Student: The target is a eukaryotic thioredoxin-like protein: MSYMLPHLHNGWQVDQAILSEEDRVVVIRFGHDWDPACMKMDEVMYSIAEKVKNFAVIYLVDITEVPDFNKMYELYDPCTVMFFFRNKHIMIDLGTGNNNKINWPLEDKQEMIDIVETVYRGARKGRGLVVSPKDYSTKYRY

The starting design is a 76-residue minibinder: PPLFESDSELTEYFIKNLPSLKVPPEKVEEIYEKIKNGTMSEEDKKYFKAFAKIYLKYKGDSNPELKELFEKVLKL

How does it sit?

Tutor: Binder helix 1 lies along target H7, M39, D42 and E43. The following loop and helix 2 gather around target W34, while helix 3 covers target P36, M39 and K40. All structures and outcomes here are model predictions, so experiments might show something different.

Student: What do the binder changes P2S and I31M do?

Tutor: Predicted affinity rises, making this the reference, the design that later changes build on. Binder M31 keeps isoleucine's contact with target W34, S2 grazes target E43, and binder E43 gains a salt bridge to target K40. Neither change can be credited alone.

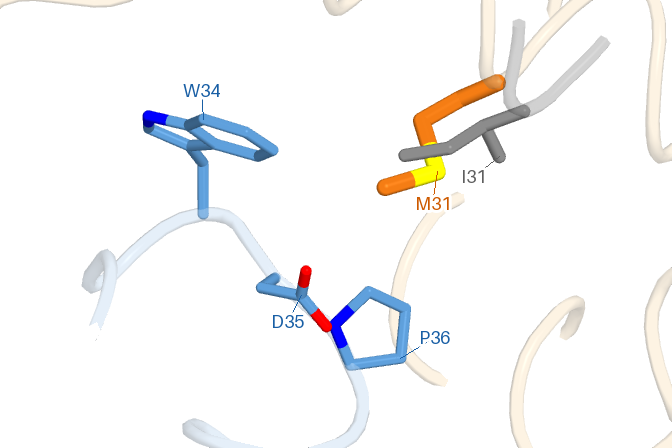
I31M beside target W34, D35 and P36, with the old side chain gray, the new one orange and target residues blue. These views use one predicted model apiece and draw its polar contacts as dashes; a bond that most other predictions lack is treated as absent in the text.

Student: What about K16Y with F51M?

Tutor: The pair is predicted to bind worse and is dropped. Binder Y16 still meets target M4 but lacks lysine's hydrogen bond to target S2. In helix 3, M51 keeps target W34 but loses M39, perhaps because a flexible chain covers less than a ring.

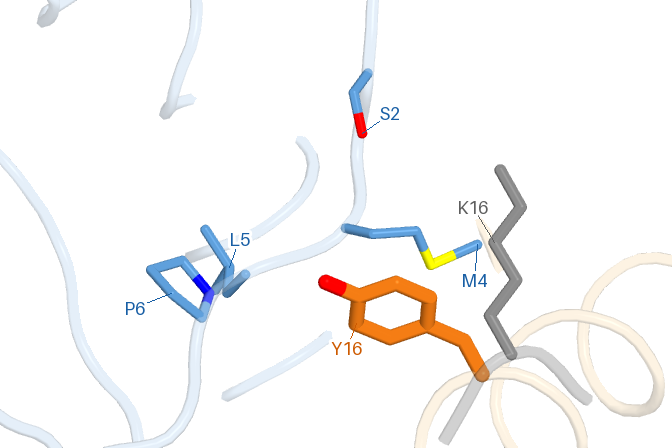
K16Y near target S2, M4, L5 and P6.

Student: And L3Y with K16I?

Tutor: This is more likely to bind, by the model, and becomes the reference. Binder position 3 still only brushes target E43, and I16 gives up lysine's contacts. The benefit may come from the binder resettling, which brings its L10 against target D42 and Y46.

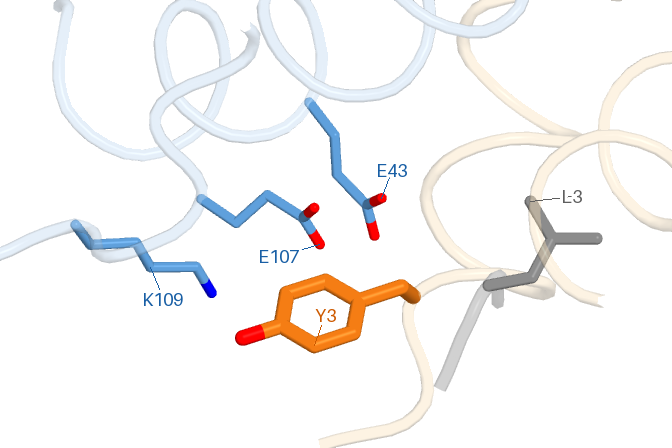
L3Y near target E43, E107 and K109.

Student: How do N17K and I54V fare?

Tutor: Predicted affinity falls sharply. Neither position had a lasting contact. Binder K17 now hydrogen-bonds to target H7, but the binder moves and its L10 leaves target D42 and Y46.

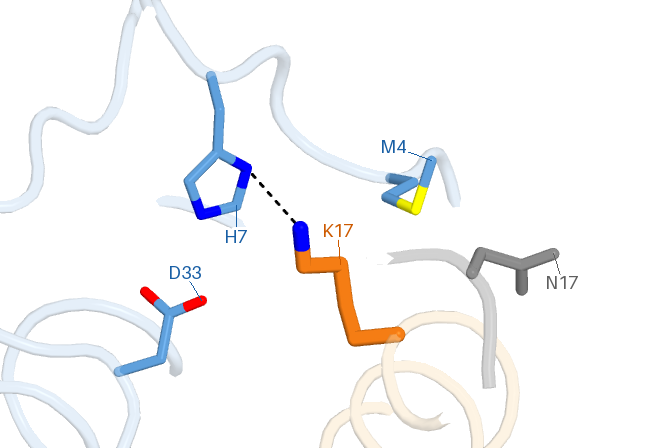
N17K near target M4, H7 and D33.

Student: And N17K alone?

Tutor: It is predicted to bind far worse, so the lysine suffices for the loss. It reaches target D33, and binder L10 loses the same partners. The longer, charged side chain may unseat helix 1.

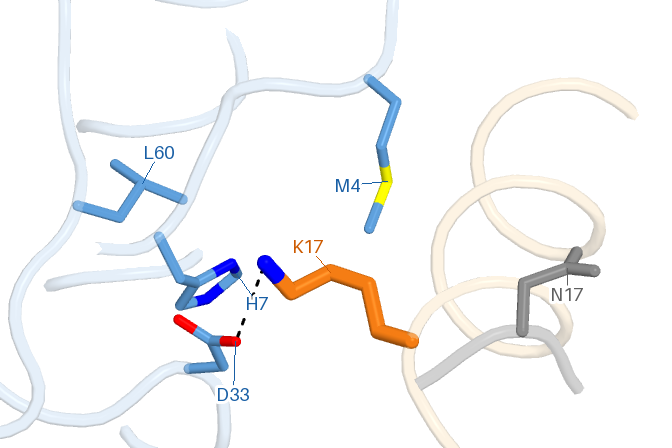
N17K near target M4, H7, D33 and L60, with the old binder laid onto the new pose.

Student: What does V23I do in the loop?

Tutor: It is predicted to be very damaging. Both residues touch target W34, but the binder shifts, parting its Y13 from target M4 and its F14 from target H7. Perhaps there is no room for the extra carbon.

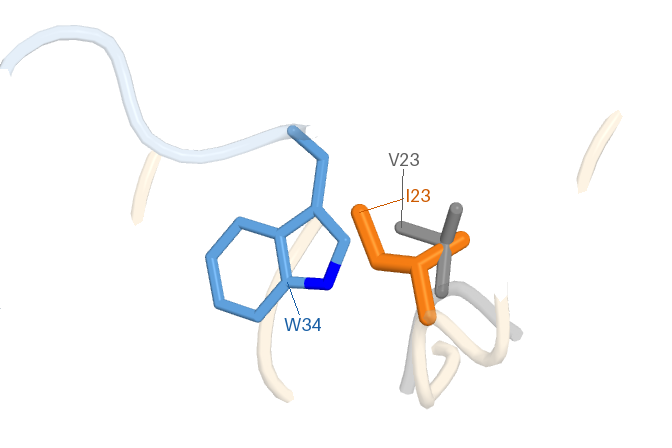
V23I beside target W34.

Student: What about P24I with F48L?

Tutor: That design is far less likely to bind, and the model cannot place it reliably. Binder P24 lay against target W34, and F48 against target P36. Losing proline's rigidity or the aromatic ring could each matter.

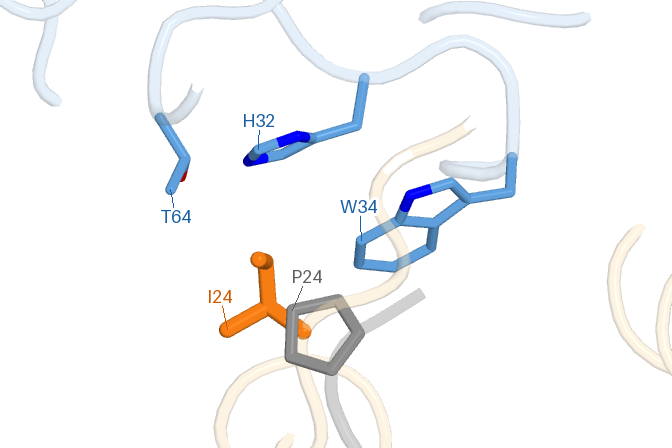
P24I near target H32, W34 and T64.

Student: And S6A, in helix 1?

Tutor: It is predicted to be advantageous and joins the reference. Serine only skimmed target E43, and alanine makes no lasting contact. In a new seating, binder E9 forms a salt bridge with target K109, L10 a backbone hydrogen bond with target E43, and E12 a hydrogen bond with target Y46. Alanine favors helices, so the effect may be indirect.

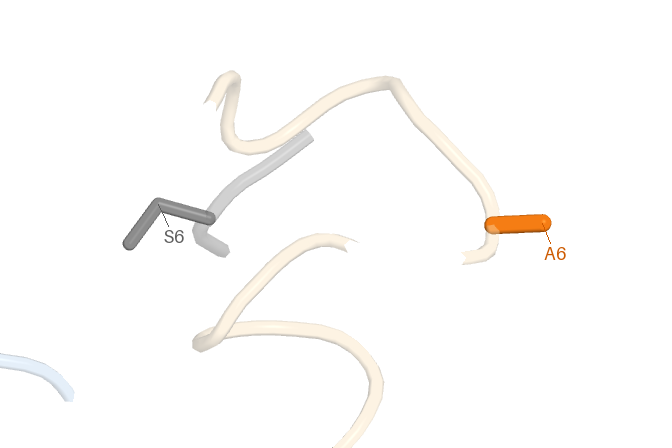
S6A, with the old binder laid onto the new pose and no target residue close enough to draw.

Student: What happens with T11Q and N17K?

Tutor: Predicted affinity drops steeply. Binder position 11 stays off the target. In this reference, binder N17 hydrogen-bonds to the backbone of target L5. Lysine trades that for a salt bridge with target D33, while approaching the like-charged target R29. Binder E12 and Y13 also lose hydrogen bonds.

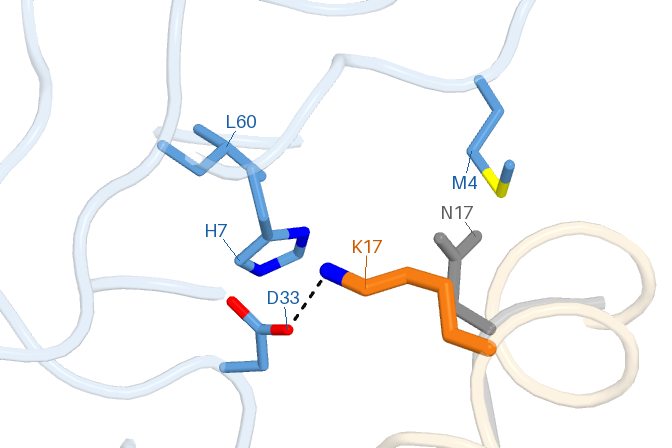
N17K near target M4, H7, D33 and L60, with the old binder laid onto the new pose.

Student: And N17K with L21V?

Tutor: The pair is predicted to bind much worse. Binder V21 keeps leucine's contact with target D33. K17 forms salt bridges with target D33 and D42, but again sits near target R29, and binder E12 leaves target Y46. The new ion pairs apparently cannot repay what helix 1 loses.

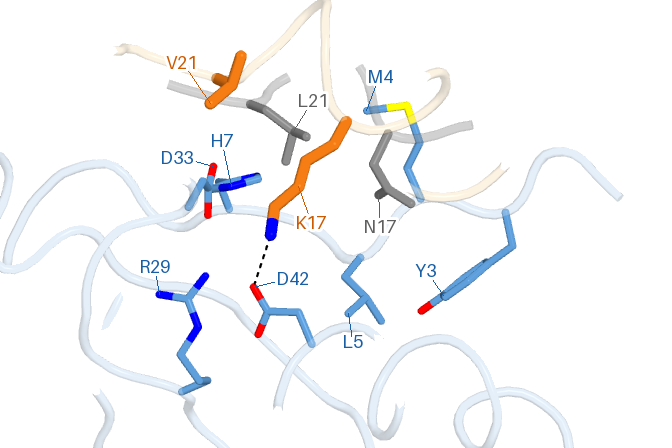
N17K and L21V among target Y3, M4, L5, H7, R29, D33 and D42.

Student: How about E9Y with F51Y?

Tutor: By the model, binding is much less likely. Binder Y9 lies against target E43 and Y46, but has no charge to pair with target K109. Binder Y51 keeps target M39 and adds W34. The lost salt bridge is a plausible cause, though the added hydroxyl at 51 could also contribute.

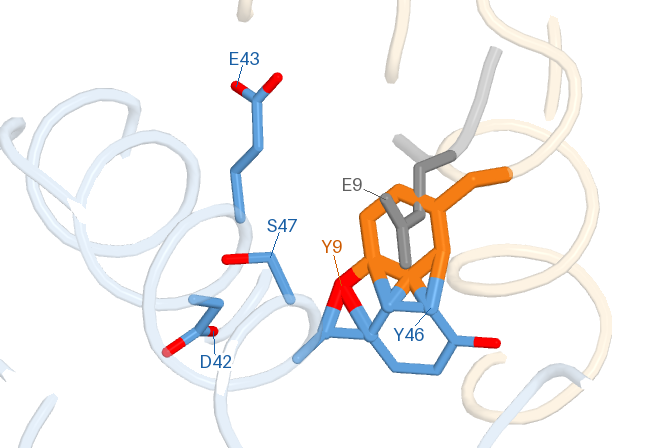
E9Y near target D42, E43, Y46 and S47, with the old binder laid onto the new pose.

Student: And P24I with F51W?

Tutor: Together they are predicted to be severely damaging, leaving no trustworthy placement. Binder P24 met target W34, and F51 met target M39. Both rounds containing P24I end this way, which points to the proline, although tryptophan may also be too bulky.

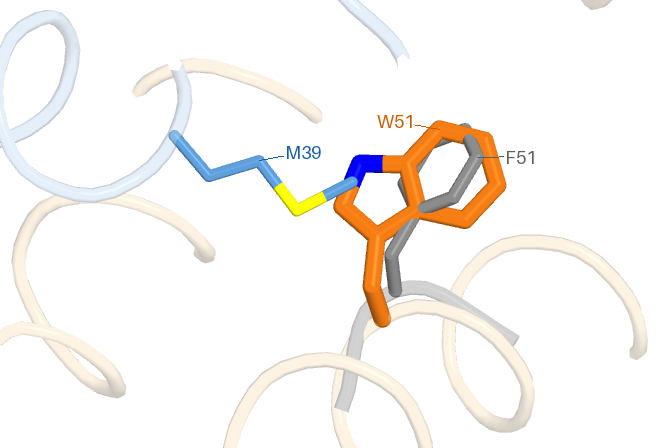
F51W beside target M39, with the variant laid onto the earlier design's pose.

Student: What does the reversal Y3L do?

Tutor: It is predicted to be tolerated, with about the same affinity, so the reference stands. Neither side chain holds on to the target in this seating.

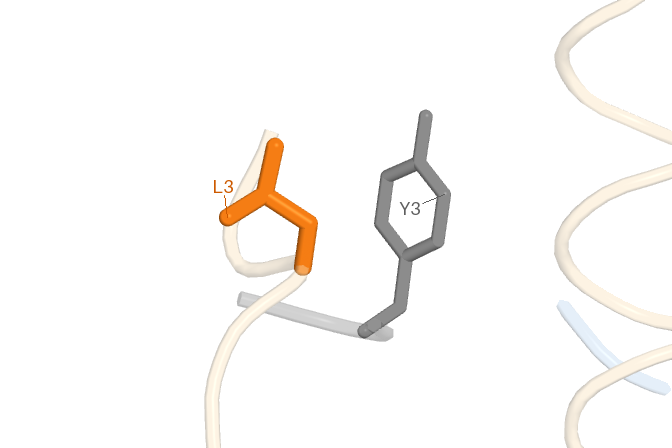
Y3L, with the old binder laid onto the new pose and no target residue close enough to draw.

Student: What about E9L with S20T?

Tutor: Predicted affinity falls a long way. Binder L9 forfeits the salt bridge to target K109 and only grazes target Y46, while T20 loses serine's faint contacts with target H7 and D33. The binder also moves. Both replacements of E9 remove its charge, suggesting that it anchors helix 1, though neither comes alone.

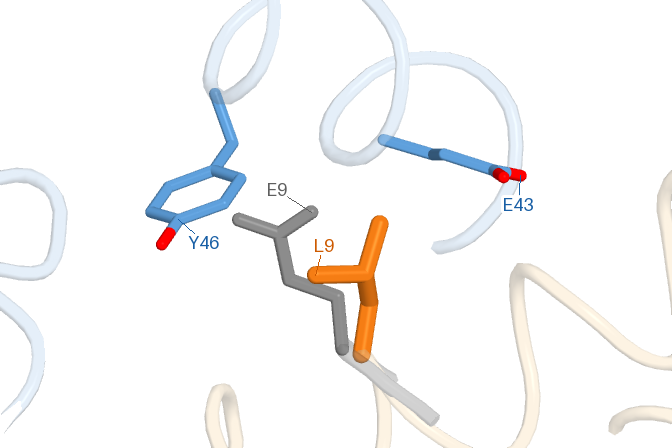
E9L near target E43 and Y46, with the old binder laid onto the new pose.

Student: And K27M with Y47R?

Tutor: This design is predicted to bind far worse, and it docks differently. Binder Y47 rested on target M39 and K40 and hydrogen-bonded to target E43; arginine instead turns to target W34 and D35. Binder M27 spreads from target W34 to D33 and M39. Losing tyrosine's mix of flat ring and hydroxyl may free helix 3 to move.

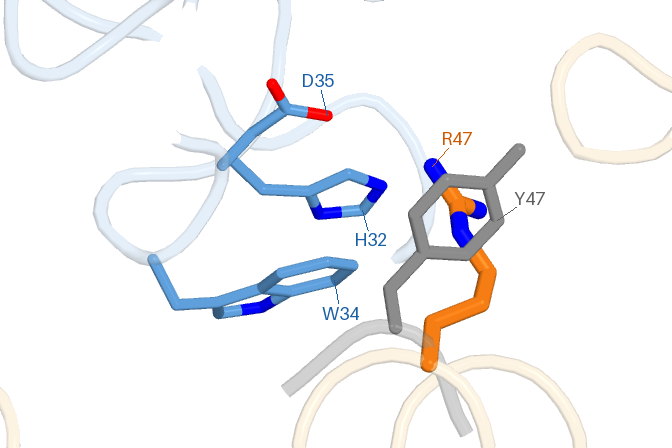
Y47R near target H32, W34 and D35, with the old binder laid onto the new pose.

Student: What do Y3L and I54V do together?

Tutor: They are predicted to bind better and give the new reference. Y3L alone was neutral, which implicates I54V, at least in this pairing. Neither position holds the target, and although binder M31 gains target P36, the contacts do not really explain the result.

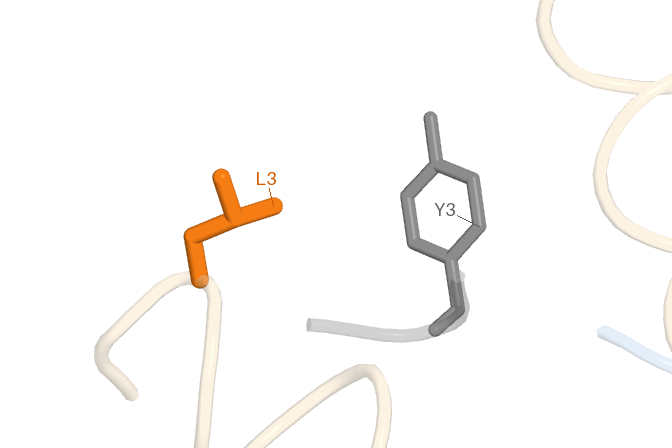
Y3L, with the old binder laid onto the new pose and no target residue close enough to draw.

Student: Which design is best overall?

Tutor: That one, carrying P2S, S6A, K16I, I31M and I54V. It is predicted to bind far better than the start, with a confidently modelled interface: PSLFEADSELTEYFIINLPSLKVPPEKVEEMYEKIKNGTMSEEDKKYFKAFAKVYLKYKGDSNPELKELFEKVLKL

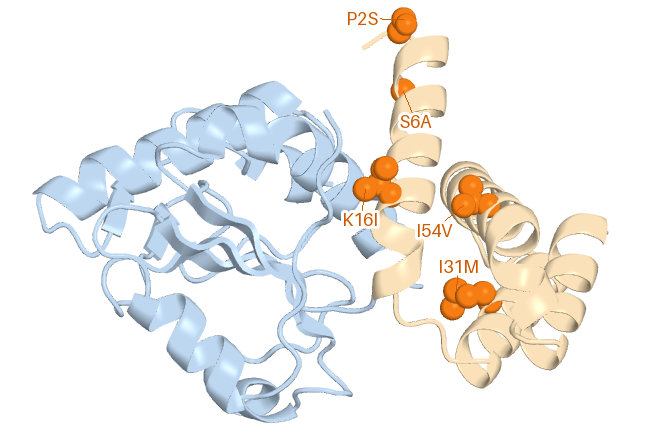
The final complex, with the target pale blue, the binder pale orange and side chains that differ from the start as orange spheres.

Student: So what does this target want from a binder?

Tutor: The predictions favor nonpolar cover for its W34, P36 and M39. Binder P24, M31 and the chain of K27 surround the tryptophan, while aromatic F14, Y47, F48 and F51 gather on the methionine. Around that core, they favor acids at binder 43 and 44 for target K40, and at 9 for target K109.

Along helix 1, they favor a small alanine at 6, hydrogen bonds from E12 and Y13 to target Y46 and D42, and a short, neutral asparagine at 17 for the target L5 backbone. They argue against lysine at 17 and isoleucine at 23 and, less certainly because those changes come in pairs, against replacing E9, P24, Y47 or F51. A new salt bridge seems a poor trade if it unseats the helix that carries it.